# Shaping a minibinder for a PaaI family thioesterase

The target is a PaaI family thioesterase from Actinomycetes.

Target sequence: MTGTTSKVEQSLGPYVEHLGLQFEQVSPDRVIAGWSVRGDLLQPHGILHGGVHCAVVESVASVAADCWLGDRGMVVGVSNATDFFLPATAANGRLTSTALPVHRGATHQVWVVETVDAVGSLVARGQVRLQNLR

Starting binder: MEDKVLSREEFEEKIEELFDEYFPSGSSESYVFRVKYRDDEDGKEYEYFVMLKKRNGKRVYYLFVGRELQ

This is the structural model for those sequences.
């Protein structure tokens, strides 16, 4: 198989893979991922479950923070505050979530993730604090 | 040259080549590359972002799926 190099098993894990994120940019200063509302992501009244927004925000921020931290350690999320501004359905088309940094320090990071729909309307916005682990 | 869709074996070789090129003397940076690869589970071809890291002296990589290729 691989010689001395190993894939981190389930780089995002089956839960996040189920969300269907397709990354458009992964860099130390910005992460962009696209995704869509699907039937199995809906809450009982037929709009996107708010928890899905939280999971997407967490995932995109974690990738960004991990990318910036590099080999200096690992990151773990310790706080996620996500606001939901518009109900989302499949009619909103492709959603785009963009992580941008607020603070990247020796011990922790803060990232903001905004999710917009196909016409650019802000659907959700979250702030994630992550602890750097050495 | 042309972005080739890699087989599993070619992908694994590419990962080793990228590590050798970017981590020859213990670099502490993570590096992100785009590769095209056929997913084993659904048989579809995608762009992927590969993030290279060293953890406790070991080479590891993370794979993030990008756009599906037609």
């Amino acid at each position: 198989m691989t010689g001395t190099t190993s894939k981190v098993e389930q780089s995002l894990g089956p839960y996040v893979e189920h969300l269907g994120l397709q990354f458009e940019q992964v860099s130390p200063d910005r992460v962009i991922a696209g995704w869509s509302v699907r039937g199995d992501l809906l809450q009982p009244h037929g709009i996107l479950h708010g928890g899905v927004h939280c999971a997407v925000v967490e995932s995109v921020a974690s990738v960004a923070a991990d990318c910036w931290l590099g080999d200096r350690g690992m990151v773990v999320g310790v706080s996620n505050a996500t606001d939901f501004f518009l109900p989302a359905t499949a009619a909103n088309g492709r959603l785009t979530s963009t992580a941008l940094p607020v603070h990247r320090g020796a011990t922790h990071q803060v990232w903001v993730v905004e999710t917009v729909d196909a016409v650019g309307s802000l659907v959700a916005r979250g702030q994630v604090r992550l602890q750097n682990l050495r | 040259m042309e972005d080739k869709v890699l087989s599993r074996e070619e992908f694994e070789e590419k990962i080793e080549e990228l590590f050798d090129e970017y981590f020859p003397s213990g670099s502490s940076e993570s590096y992100v590359f785009r590769v095209k690869y056929r997913d084993d589970e659904d048989g579809k071809e995608y762009e992927y972002f590969v993030m290279l890291k060293k953890r406790n002296g070991k080479r590891v990589y993370y794979l993030f799926v990008g756009r599906e290729l037609q």

Every structure and binding outcome here is a computed prediction, and nothing has been measured.

## The first helix, a neighboring loop and the strands

The binder's E12, in its first helix, has no steady target contact. K53, in its second strand, forms a salt bridge with the target's D66 and hydrogen-bonds to the backbone of D66 and G70. Briefly: E12L/K53T and predicted binding? Impairs it greatly, leaving no reliable placement on the target. Threonine lacks lysine's charge and reach, a likely cause, though E12L may contribute.

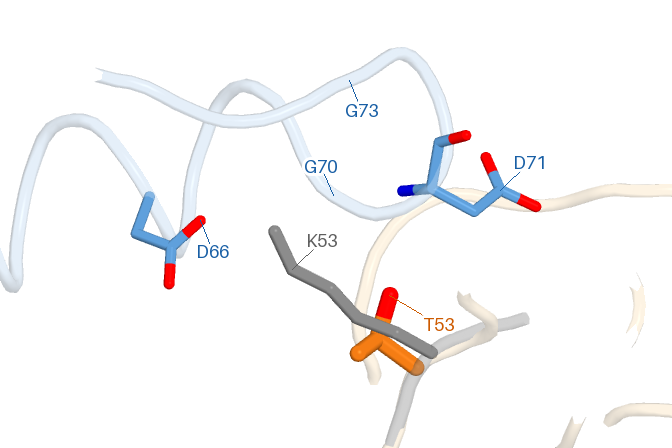
K53T near the target's D66 and G70, with the old side chain gray, the new one orange and target residues blue. In every panel, a dashed line is a polar contact in that particular model; a bond that most other predictions lack is treated as absent in the text.

The binder's helix residue E16 hydrogen-bonds to the target's T5, while loop residue S27 grazes the target's D71. Does E16H/S27N give better predicted affinity than the running best, still the starting design? No, far poorer, and the pose becomes uncertain. Histidine may be unable to reproduce glutamate's hydrogen bonds, but the swaps cannot be separated.

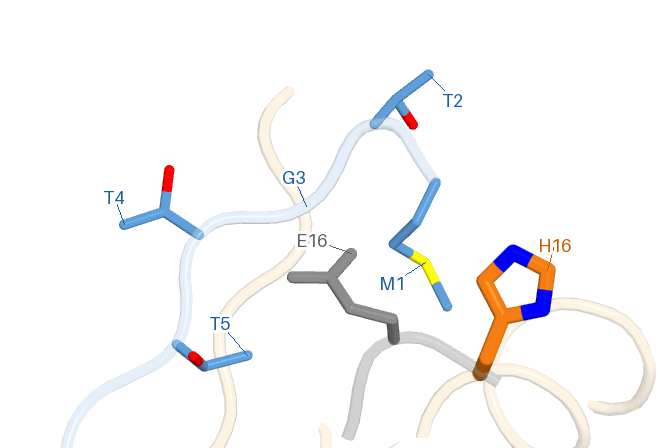
E16H beside target residues M1 through T5.

In the same loop, S28 makes a backbone hydrogen bond with the target's D71. Does S28R improve predicted binding? Yes, and this candidate becomes the running best. The arginine lies against the target's R72, despite their like charges, and its backbone hydrogen-bonds to that residue. The binder's E29 also gains contact with the target's P28, and S30 pairs backbones with the target's C67. The benefit may come from reseating the loop more than from arginine's own contacts.

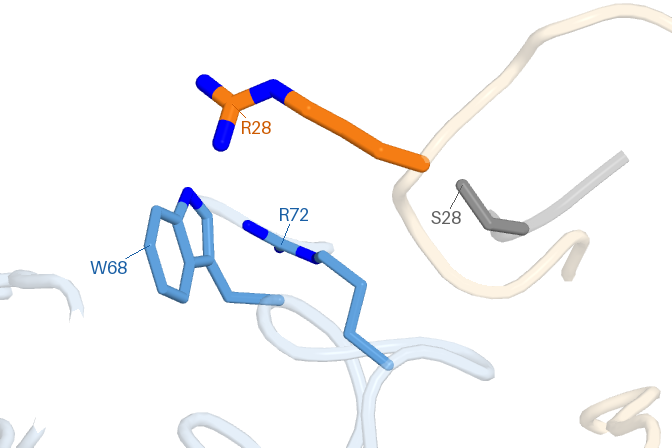
S28R with the target's W68 and R72, the two designs superimposed.

The binder's R55, in the second strand, just reaches the target's M74, and Y62, in the third, rests against the target's V8 and S11. Briefly: R55G/Y62E and predicted binding? Impairs it badly, with no dependable complex. Glycine may loosen the strand, or glutamate may be unwelcome near the target's acidic D66.

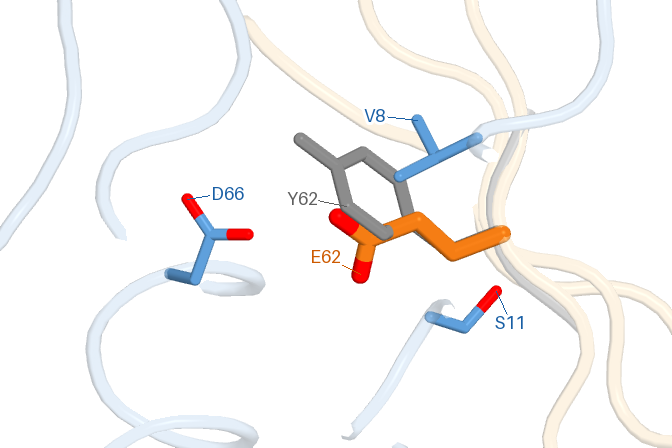
Y62E near the target's V8, S11 and D66, the two designs superimposed.

The binder's R28 now meets the target's R72, and F49, in the second strand, covers the target's F23 through V26. Does R28K/F49M give better predicted affinity than the running best? No, much poorer, and no clear pose emerges. The lysine keeps the charge, so suspicion falls more on trading a flat ring for flexible methionine, although neither swap is tested alone.

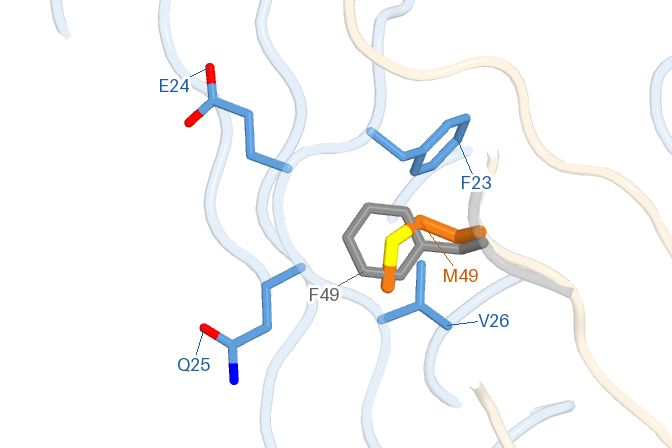
F49M against target residues F23 through V26.

## Along the target's N-terminal strand and the D71 loop

The binder's E16 still bonds to the target's T5, and Y62 still leans on the target's V8 and S11. Does E16D/Y62S improve predicted binding? Yes, and both swaps are carried forward. D16 forms a salt bridge with the target's K7, while S62 only brushes Q10. The binder's E12, I15 and R59 also engage K7, as I15 and F19 let go of T5. The target's N-terminal segment seems to slide, placing its lysine beside the acidic helix, and either swap could permit that.

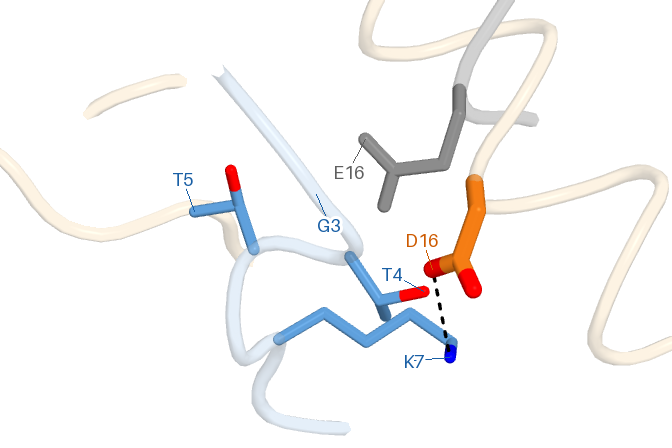
E16D near the target's T5 and K7.

The binder's S30 touches and hydrogen-bonds to the target's C67. The backbone of K54 bonds to the target's D71, and that of V65, in the third strand, to the target's F23. Briefly: S30A/K54R/V65I and predicted binding? Improves it, making this the running best. All these backbone bonds persist, and A30 still nestles against C67, giving up only serine's side-chain bond. The contacts do not explain the gain.

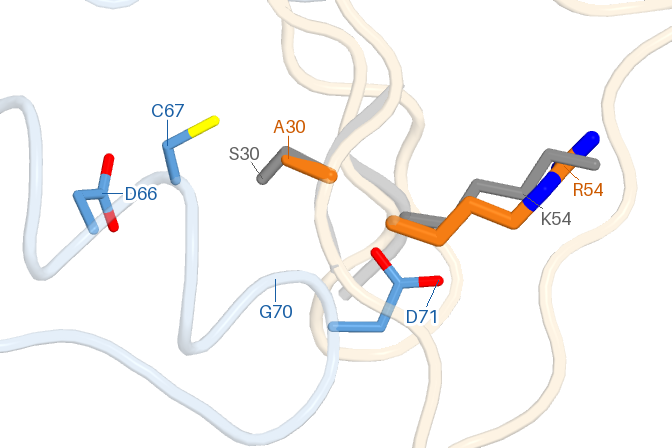
S30A and K54R near the target's C67 and D71.

The binder's D16 pairs with the target's K7, F49 covers F23 through V26, and R54 holds D71 by a backbone bond. Does D16N/F49W/R54E give better predicted affinity than the running best? No, far poorer, and the binder cannot be placed with confidence. Asparagine forfeits the salt bridge, tryptophan needs more room, and glutamate puts a negative charge near D71. Any of these could be responsible.

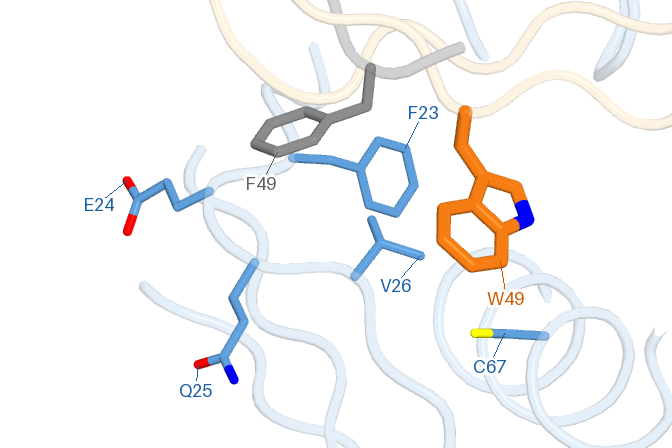
F49W by target residues F23 through V26 and C67.

By now the binder's R28 only skims the target's L69 through R72, and G66, in the third strand, skims the target's Q22 and F23. Does R28S/G66A improve predicted binding? No, it is roughly neutral, and the running best stays. S28 contacts R72, while A66 remains at the margin. Arginine therefore looks dispensable in this setting, unless the alanine offsets its loss.

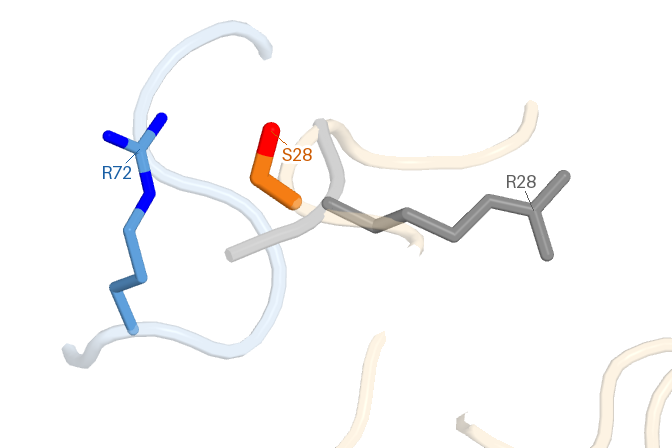
R28S beside the target's R72.

## The patch from F23 to V26 and the D66 helix

The binder's S27 has no lasting contact, whereas F49 spans the target's F23 through V26. Briefly: S27K/F49L and predicted binding? Impairs it sharply. L49 touches the same residues and K27 grazes the target's D71, but the binder's E12 and I15 lose interactions with the target's K7. Leucine may fill the patch less well than a ring and so shift the binder, though the lysine could share the blame.

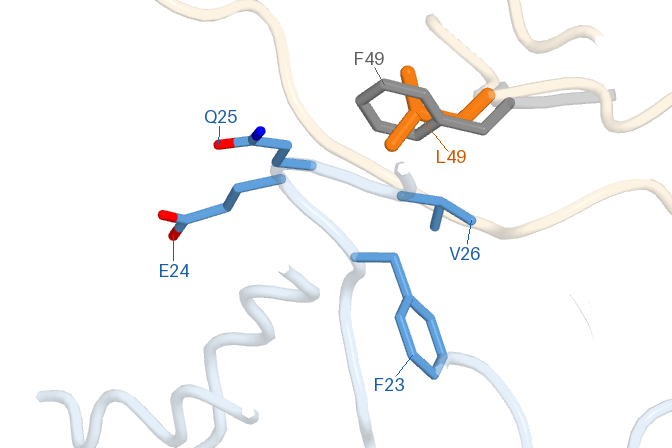
F49L against target residues F23 through V26.

The binder's A30 sits against the target's C67, and K53 ties into the target's D66 and the backbone of G70 and G73. Does A30F/K53T give better predicted affinity than the running best? No, far poorer, with no trustworthy pose. Phenylalanine probably crowds a close backbone contact, and threonine again removes the salt bridge.

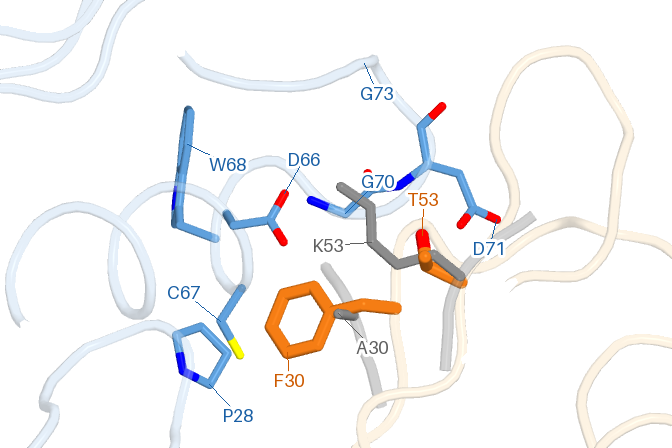
K53T and A30F around the target's D66, C67 and G70, the two designs superimposed.

The binder's K53 retains those same partners, and S62 lightly touches the target's Q10. Does K53S/S62N improve predicted binding? No, it makes it much worse, and the complex is left unresolved. Each candidate that shortens K53 has fared this way, which suggests that its long, charged side chain anchors the binder, although a second swap always accompanies it.

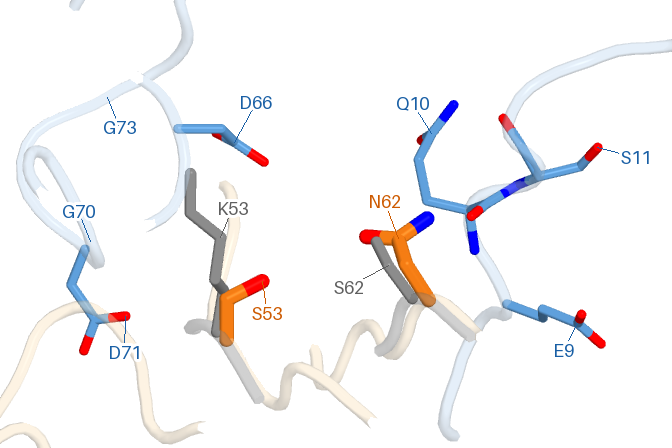
K53S and S62N near the target's Q10, D66 and G70, the two designs superimposed.

## Around E9 and the edges of the interface

The binder's E12 now forms a salt bridge with the target's K7, R54 bonds through its backbone to D71, and third-strand L63 lies against the target's E9. Briefly: E12K/R54Y/L63E and predicted binding? Impairs it severely, and no credible pose remains. Repulsion is a plausible reason, since lysine would face K7 and glutamate would face E9. The tyrosine's part is unknown.

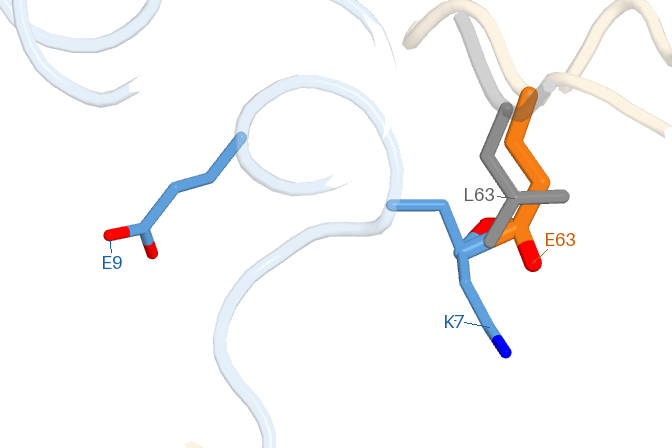
L63E near the target's K7 and E9.

In the binder's loop, S25 makes no steady contact, while E29 rests on the target's P28 and W68, close to its like-charged D29. Does S25F/E29Q give better predicted affinity than the running best? No, about equal, so neither swap is kept. F25 finds no partner, Q29 keeps the same packing, and the loop gains backbone bonds to the target's G70 and D71. Removing this peripheral charge apparently counts for little.

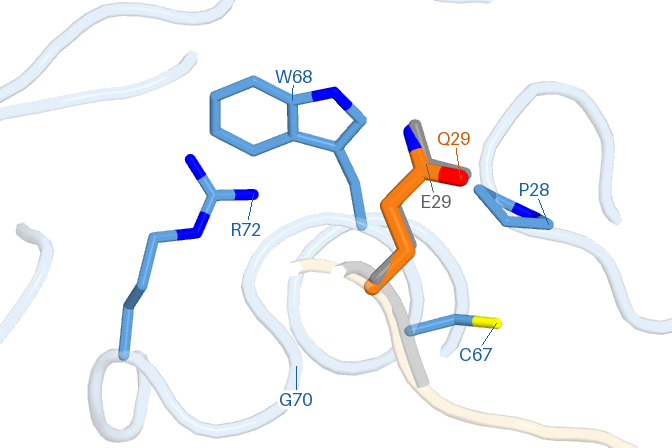
E29Q beside the target's P28 and W68.

The binder's R55 brushes the target's G73 and M74, and R67, in the third strand, brushes the target's F23. Does R55M/R67I improve predicted binding? No, it makes it far worse, and the binder's position becomes doubtful. Such light contacts do not account for this. Losing positive charge against a fairly acidic surface is one possibility.

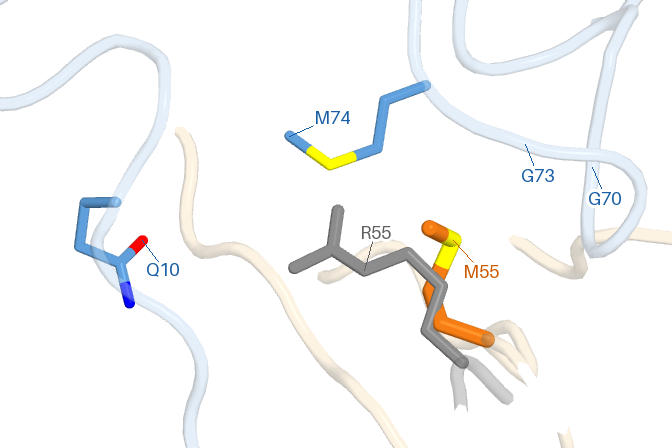
R55M near the target's Q10, G73 and M74.

The binder's loop residue E41 has no steady partner, and G66 sits at the edge of the target's Q22 and F23. Briefly: E41K/G66V and predicted binding? Improves it, giving a new running best. K41 forms a salt bridge with the target's E9, though the binder's E12 loses its own with K7. V66 still makes only slight contact. The new charge pair may help, as may valine's preference for strands, but neither is isolated.

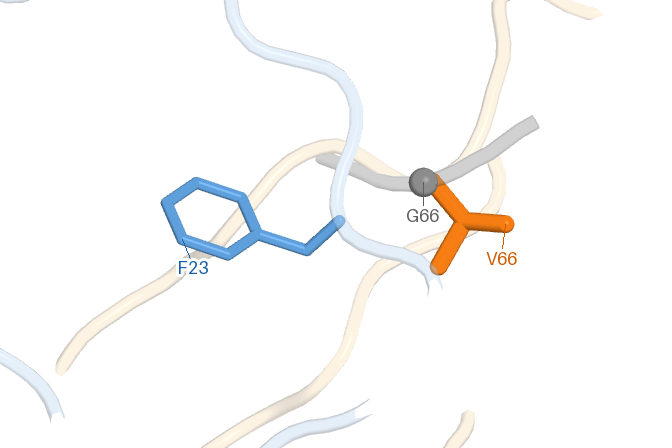
G66V beside the target's F23.

The binder's R28 and A30 pair backbones with the target's D71 and C67, respectively, and K41 holds the target's E9. Does R28H/A30G/K41Y give better predicted affinity than the running best? No, much poorer, without a convincing pose. Tyrosine cannot keep the salt bridge, and glycine may slacken the loop. What histidine contributes is unclear.

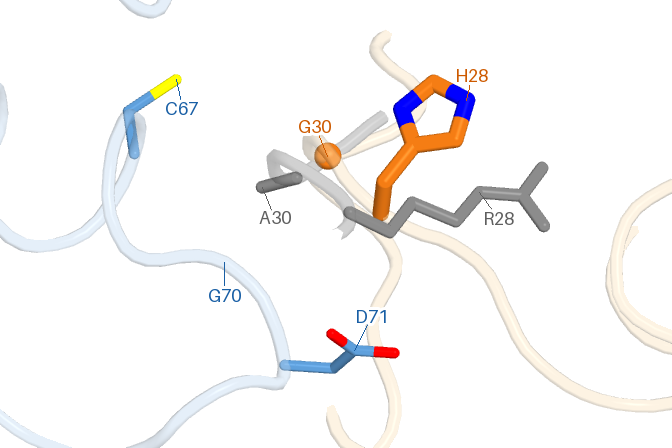
R28H and A30G near the target's C67, G70 and D71.

## The surface around V26

The binder's loop residue G26 has no regular contact, and F49 lies across the target's F23 through V26. Does G26D/F49V improve predicted binding? No, it makes it far worse. D26 gains no partner, V49 reaches only the target's V26, and the binder's E12 and D16 no longer press against K7. Valine is probably too small for the patch, although replacing glycine might also strain the loop.

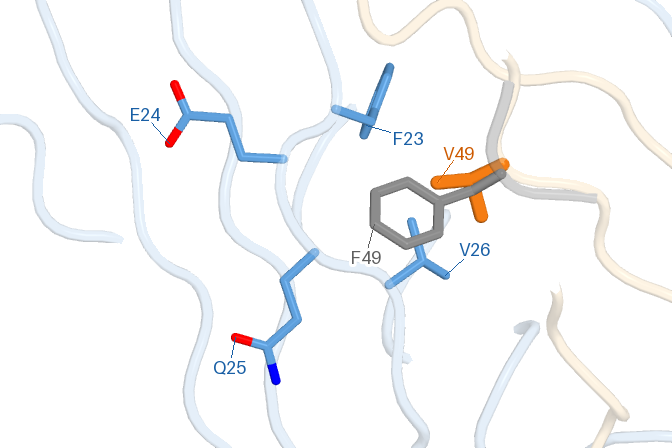
F49V against target residues F23 through V26.

The binder's V32, in the first strand, touches the target's V26, part of the stretch that F49 covers. Briefly: V32P/F49W and predicted binding? Impairs it, so the running best stands. W49 covers the whole patch and hydrogen-bonds to the backbone of F23, and P32 touches the target's V26 and C67. However, the binder's K41 loses its salt bridge with E9. The larger ring may displace the binder, or proline may distort its strand.

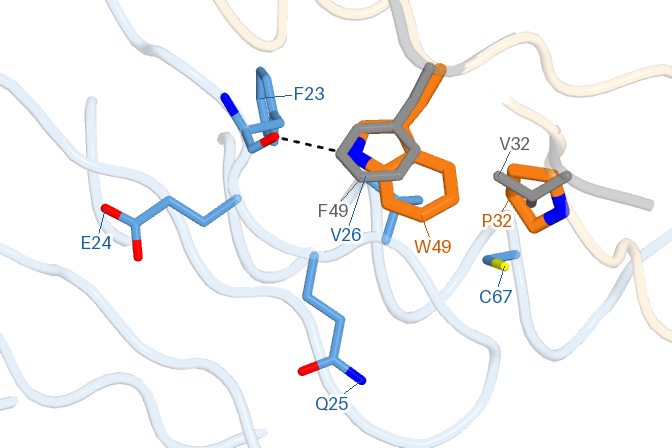
F49W and V32P near target residues F23 through V26 and C67.

## What the target asks of a binder

The best design overall carries E16D/S28R/S30A/E41K/K54R/Y62S/V65I/G66V. It is predicted to bind far better than the starting design, and its interface is modelled with confidence.

Final binder: MEDKVLSREEFEEKIDELFDEYFPSGSREAYVFRVKYRDDKDGKEYEYFVMLKRRNGKRVYSLFIVRELQ

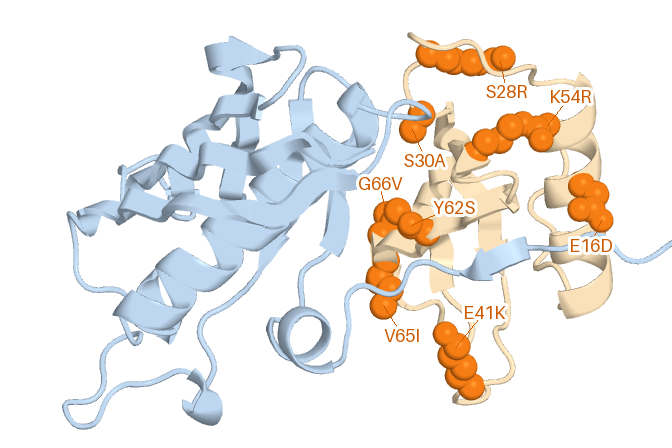
The whole final complex, with the target pale blue, the binder pale orange and side chains that differ from the start as orange spheres.

The predictions favor a binder whose third strand pairs backbones with the target, through R59 and Y61 at the target's V8 and Q10, and through I65 at its F23. Aromatic residues supply broad packing, with F64 against the target's L12, F23, V26 and V63, and F49 across F23 through V26. Every candidate replacing F49, whether with something smaller or larger, is predicted to bind worse, though each carries other swaps.

They also favor matched charges: the binder's K53 at the target's D66, D16 at K7, and K41 at E9. Small side chains suit position 30, where alanine fits against the target's C67, and position 62, where serine bonds to the backbone of Q10. The binder's residues 28 and 54 hold the target's D71 through their backbones, and positions 25, 28 and 29 show some tolerance.

The changes to avoid, judging mostly from combined swaps, are shortening K53, replacing F49 or R55, putting a bulky residue or glycine at position 30, and setting like charges directly against the target's K7 or E9.